Side-chain substitutions in a minibinder against a bacterial nucleotidyltransferase family protein

The site on this bacterial nucleotidyltransferase family protein poses a mixed chemical problem. A binder must cover nonpolar side chains spread over strands and a loop, while accommodating the polar backbone groups and charged residues around them.

Target sequence: MPEDLIFSRREIEFLRELARQNVEFMLVGAAAAALQGAPVVTQDVDLWFEDLKDPGIQKALRKSGGIMVPSFGQNPPTFAGDAVKLFDIVLTMHGLESFADEKKNSFCLRLGSACVRVLALDRIIASKEAVRRPKDLLILPVLRDTLKTLGQNKKKRTASRTSRNREE

Starting binder, 70 residues: SSGLRPGETPSERVERLIREIAAFIIAQRDFFAGETYEEVIEAVMEALGITNPRDRRIIFDEVLKILRAQ

Modelled complex:
Amino acid sequence: MPEDLIFSRREIEFLRELARQNVEFMLVGAAAAALQGAPVVTQDVDLWFEDLKDPGIQKALRKSGGIMVPSFGQNPPTFAGDAVKLFDIVLTMHGLESFADEKKNSFCLRLGSACVRVLALDRIIASKEAVRRPKDLLILPVLRDTLKTLGQNKKKRTASRTSRNREE
Amino acid sequence: SSGLRPGETPSERVERLIREIAAFIIAQRDFFAGETYEEVIEAVMEALGITNPRDRRIIFDEVLKILRAQ
């Protein structure tokens, strides 16, 4: 399972609990790209939250033994605790539309009976192209190649279906 | 921030962090309701990237003392 290569069991349990609590969030960034076949390595997992005030977040954290630390001086909000410390909180995806609008550009990753939303690779690429940090520029060719492979596989399946229908 | 300020000694930084962390936890007491002081202090030190074990022990003990005196 691709998620087993990226997440620990306790991290998966936290993601499943967020989903169970109906928290509006999605996986973004390099981890989301890796789940879509990108050959990238990441330790941190970016979670885009619509609203950090959602009480489901605190409930999921408590169940995982984690604590959210609100903004403190120049420190942004963070998660503390072994099960959750590698999750990074994202409130804005630069270069993209609002969370609500970008939800249409995501898909469900099944983690047991739970659906965890993942931002589509083309939107991850669009955000990195808009931001253009040096690290984004370095990873973009790999992400573009991955997207091209995904599009080629869809074209092969569509063409095969079309050819079969014409033969009838 | 948790780093040294101009003219600040490492000891003065630890004293400042004690005051700042205690004040932050007191100001956020409703947000941290239901958590123990010990867990909250550990979480805040983690969030600030305070990794030196001696500094962590001093800060933990002194902040806890302040919070319990409330």

Initially, binder helix 1 lies along target residues I67 to F72, helix 2 meets the same stretch and reaches target A80, and the connecting loop meets target R62. Each mutant is made from, and compared with, the best design so far, called the template. All structures and outcomes here are a model's predictions, plausible but untested by experiment.

(1) Following F32->L and E46->K, the complex shows severely impaired predicted binding. In the template, binder F32 rests against target I67 and P70, while binder E46 touches target A80 and hydrogen-bonds to the backbone of target G81. The mutant cannot be placed reliably, and the effects of the two substitutions cannot be separated.

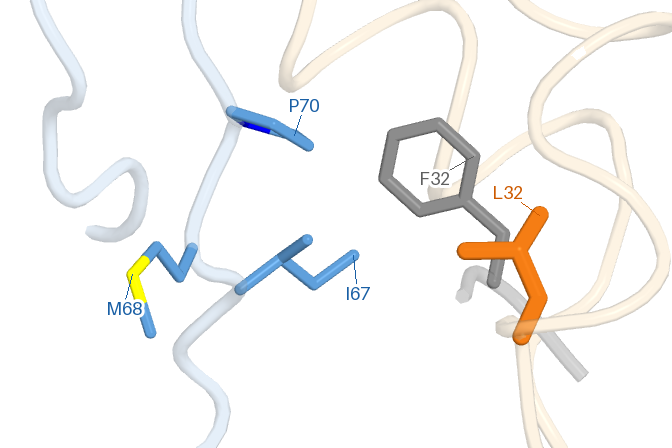
F32->L laid onto the template's pose, with the old side chain gray, the new one orange and target I67, M68 and P70 blue. Here and below, any dashes link polar atoms that lie close in one sampled model; the description keeps to bonds found in a majority of the models.

(2) Introduced into binder helix 2, L48->W gives a lower predicted affinity. Tryptophan keeps leucine's contact with target F72, but binder I21 and V44 lose theirs. The large, rigid indole may fit poorly among the side chains surrounding that ring.

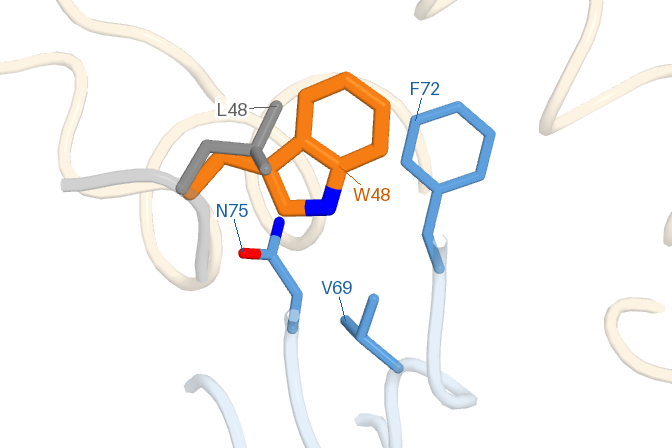
L48->W with target V69, F72 and N75.

(3) The F24->Y mutant is predicted to bind the target less well. From helix 1, binder F24 spans target V69, P70, S71 and F72. Tyrosine keeps V69 and F72 but exchanges the other packing for a hydrogen bond to the P70 backbone, apparently an unfavorable trade.

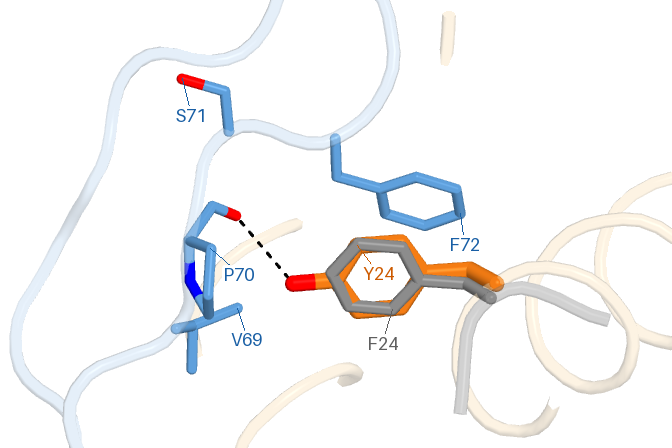
F24->Y with target V69, P70, S71 and F72.

(4) Following G34->Y in the binder loop, modelled binding is impaired. Glycine makes no persistent target contact, whereas tyrosine lies against target R62. The added contact does not explain the decline; the loop may need glycine's backbone freedom.

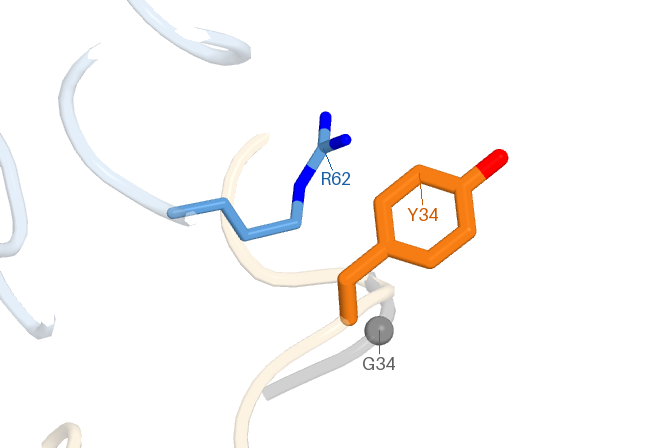
G34->Y beside target R62.

(5) Introduced together, I21->F and A47->H give a greatly reduced predicted affinity. Binder I21, in helix 1, contacts target F72, and binder A47, in helix 2, contacts target V69. The mutant has no dependable bound arrangement. Both replacements are larger, so crowding at either position is plausible.

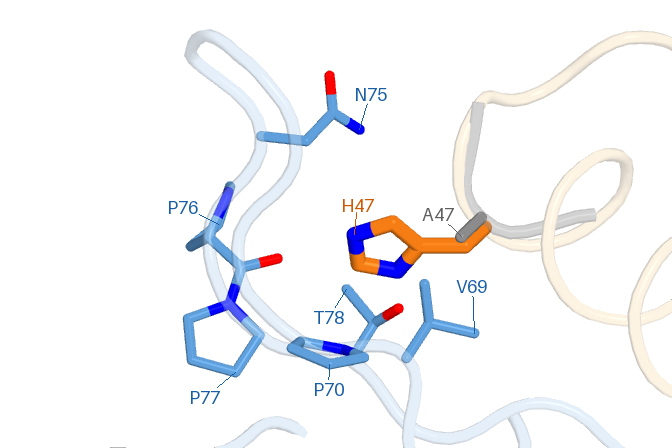
A47->H laid onto the template's pose, near target V69, P70, N75 and T78.

(6) The E20->L mutant is expected to bind far more weakly. Binder E20, in helix 1, only grazes target F72, yet with leucine the binder's placement becomes uncertain. So marginal a contact does not account for a loss this large.

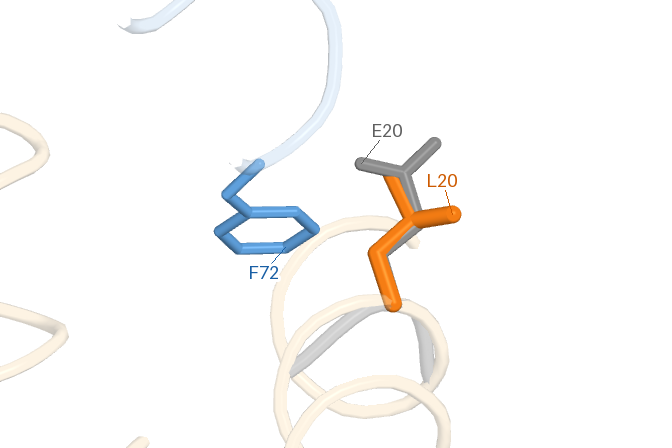
E20->L laid onto the template's pose, beside target F72.

(7) Following F24->L and E46->Y, the complex shows weaker computed binding. Binder L24 retains only target F72, while binder Y46 lies against target A80 and K85 without the hydrogen bond to G81. Binder V44 shifts from target F72 to V69, and binder A47 gains target T78. Binder I21 loses target F72, and the salt bridge from binder E35 to target R62 breaks. Neither substitution can be blamed alone for this rearrangement.

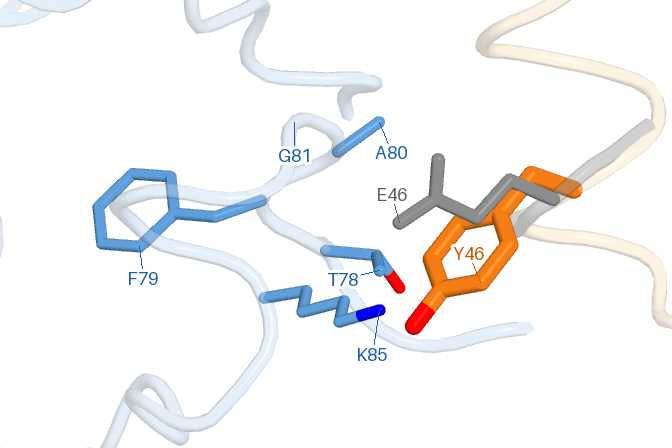
E46->Y with target T78, A80, G81 and K85.

(8) Introduced into helix 1, Q28->D gives a severely compromised predicted affinity. Binder Q28 makes only glancing contact with target P70, and the mutant yields no reliable binding geometry. Aspartate is shorter, charged and less suited to helices, any of which could matter, but the contacts leave the cause open.

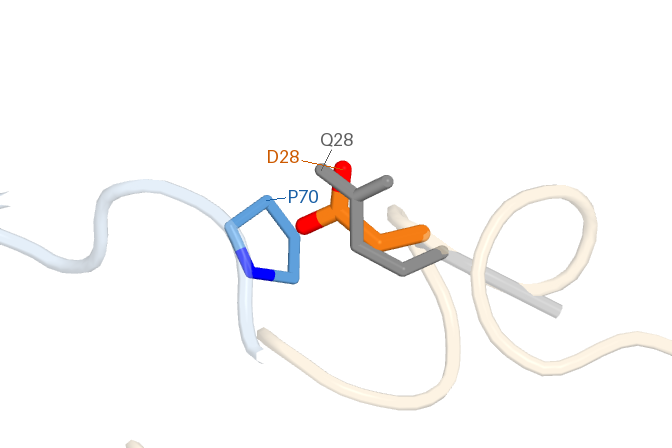
Q28->D beside target P70.

(9) The F24->I mutant is predicted to bind much less well. The binder ring that covers target V69 through F72 is removed, and no well-defined complex emerges. A branched aliphatic side chain probably cannot reproduce that flat surface, suggesting that hydrophobicity alone is insufficient here.

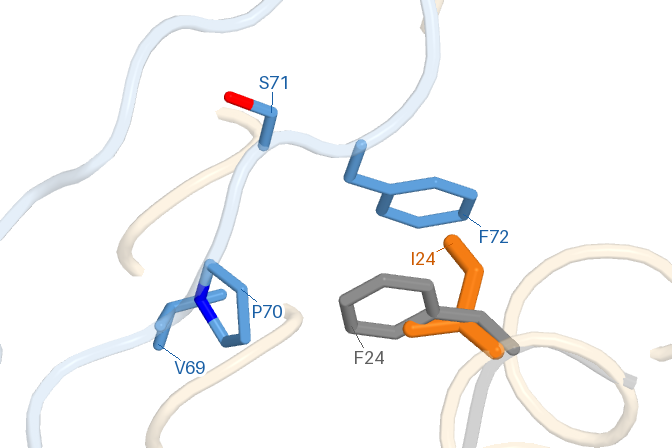
F24->I laid onto the template's pose, with target V69, P70, S71 and F72.

(10) Following A43->K and E46->Q in helix 2, predicted binding is sharply impaired. In the template, binder A43 sits against target I67, and binder E46 meets target A80 and G81. The mutant's contacts cannot be assigned with confidence. A long, charged lysine may suit the nonpolar I67 poorly, although its effect is not isolated.

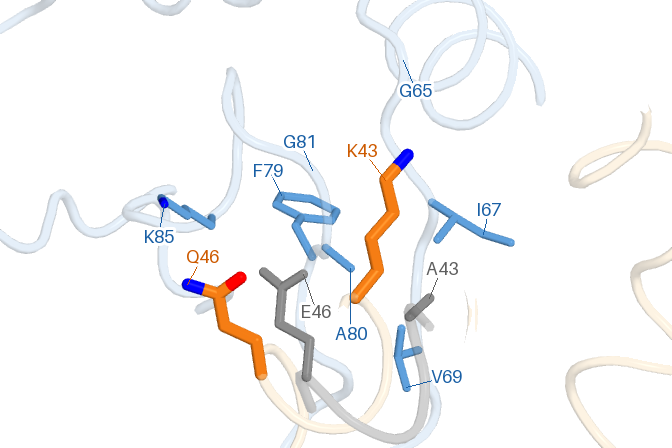
A43->K and E46->Q with target I67, V69, A80, G81 and K85.

(11) Introduced alone, E46->M gives a reduced modelled affinity. Glutamate's packing against target A80 and its hydrogen bond to target G81 both disappear, and methionine finds no lasting contact. Its flexible, largely nonpolar chain seems to offer nothing in exchange for the carboxylate.

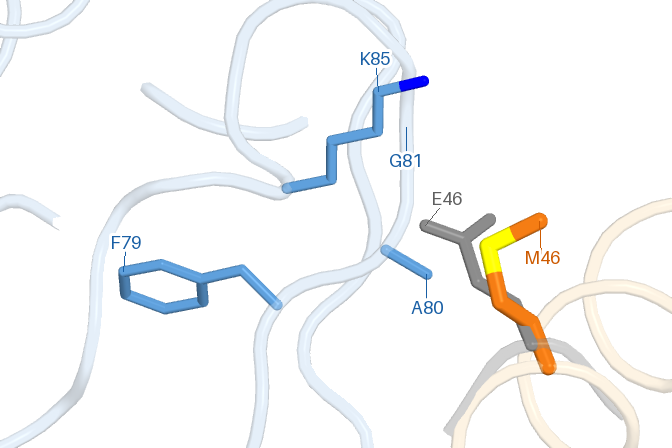
E46->M with target F79, A80, G81 and K85.

(12) The E46->V mutant is expected to bind more weakly. Like methionine, valine gives up the contacts with target A80 and G81 without forming steady new ones. It may be too short to reach this surface, and its side chain cannot hydrogen-bond.

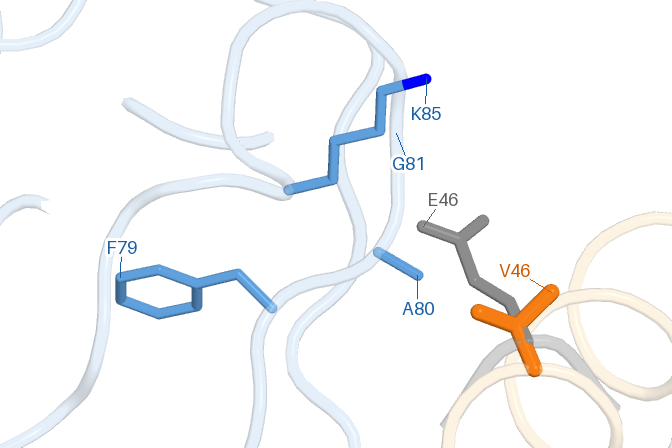
E46->V with target F79, A80, G81 and K85.

(13) Following L48->R, the complex shows essentially unchanged predicted binding, and the starting design remains the template. Arginine still contacts target F72, while binder I21 and V44 lose it. The same losses occur with tryptophan, so they cannot by themselves explain that mutant's decline. Arginine's flexible chain may adapt to the ring more easily.

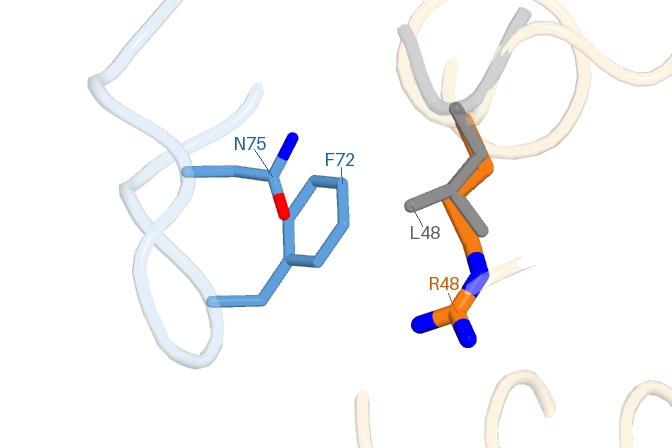
L48->R with target F72 and N75.

(14) Introduced into helix 1, F31->H gives an improved predicted affinity, and this mutant becomes the template. Histidine preserves phenylalanine's packing against target M68 and P70 and adds a hydrogen bond to the M68 backbone. The gain probably comes from satisfying a polar group on the strand while keeping a flat ring in place.

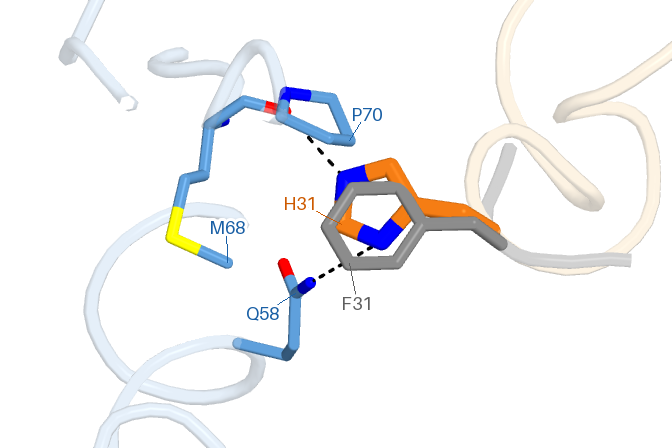
F31->H with target Q58, M68 and P70.

(15) The E39->Q mutant is predicted to bind better than the H31 template, and the substitution is carried forward. At this helix 2 position, glutamate and glutamine both merely brush target I67, so the contacts do not explain the gain. Removing a charge near a nonpolar surface may help.

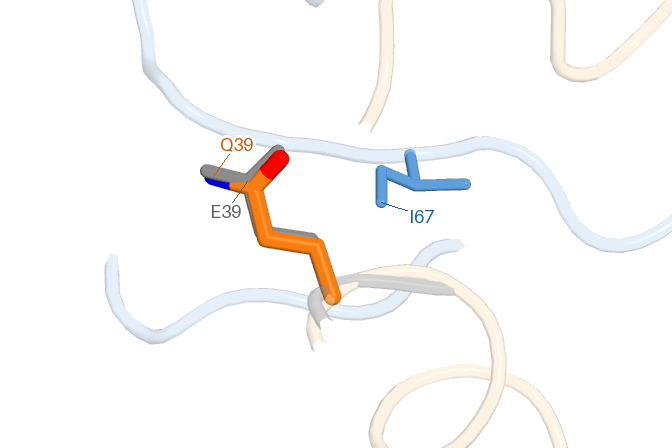
E39->Q beside target I67.

(16) Following E35->Y and E46->Y, the complex shows improved predicted binding, and both substitutions are kept. In the binder loop, Y35 replaces the salt bridge to target R62 with packing, retains target I67 and hydrogen-bonds to the backbone of target G66. Binder E46 touches only target A80 in this template, whereas Y46 spreads across target T78, A80 and K85. Binder A47 also gains target T78. Broader coverage by the rings may explain the result, but neither tyrosine can be credited separately.

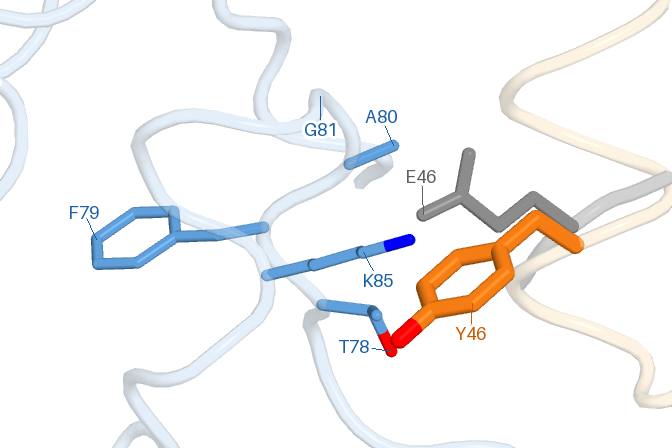
E46->Y with target T78, F79, A80, G81 and K85.

The best design is mutant 16, which carries F31->H, E35->Y, E39->Q and E46->Y and is predicted to bind far better than the starting design. Its interface is modelled with confidence and also includes a hydrogen bond from binder H31 to target Q58.

Final binder sequence: SSGLRPGETPSERVERLIREIAAFIIAQRDHFAGYTYEQVIEAVMYALGITNPRDRRIIFDEVLKILRAQ

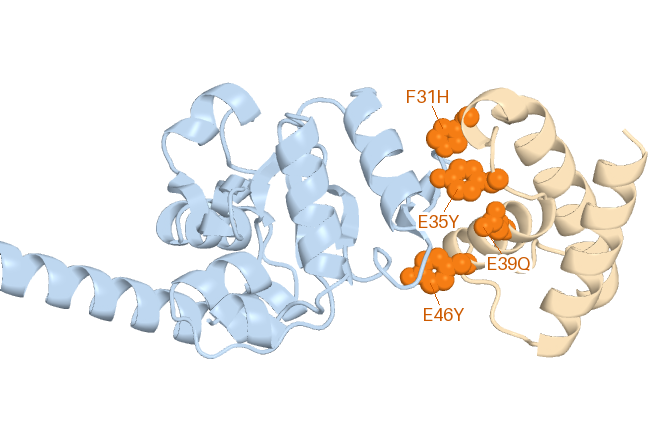
The final complex, with the target pale blue, the binder pale orange and the side chains that differ from the start as orange spheres.

The predictions favor a binder with a closely fitted nonpolar center. Binder F24 covers target V69, P70 and F72, and binder F32 covers target I67 and P70. The aliphatic binder residues I21, V44 and L48 gather around target F72, although arginine is tolerated at position 48. Small alanines at binder positions 43 and 47 lie against the target strands.

Around this center, the favored side chains are rings with polar groups. Binder H31 and Y35 combine packing with hydrogen bonds to the target backbone, and binder Y46, favored in combination with Y35, covers target T78, A80 and K85. Neutral glutamine is preferred to glutamate at binder position 39.

The predictions argue against tyrosine or isoleucine at binder position 24, tryptophan at 48, and methionine or valine at 46. Leucine at 24 or 32 and larger residues at 21, 43 or 47 are also suspect, though they appear only in double mutants. Binder E20, Q28 and G34 are best retained: they make little or no target contact at the start, yet the replacement tried at each lowers predicted binding.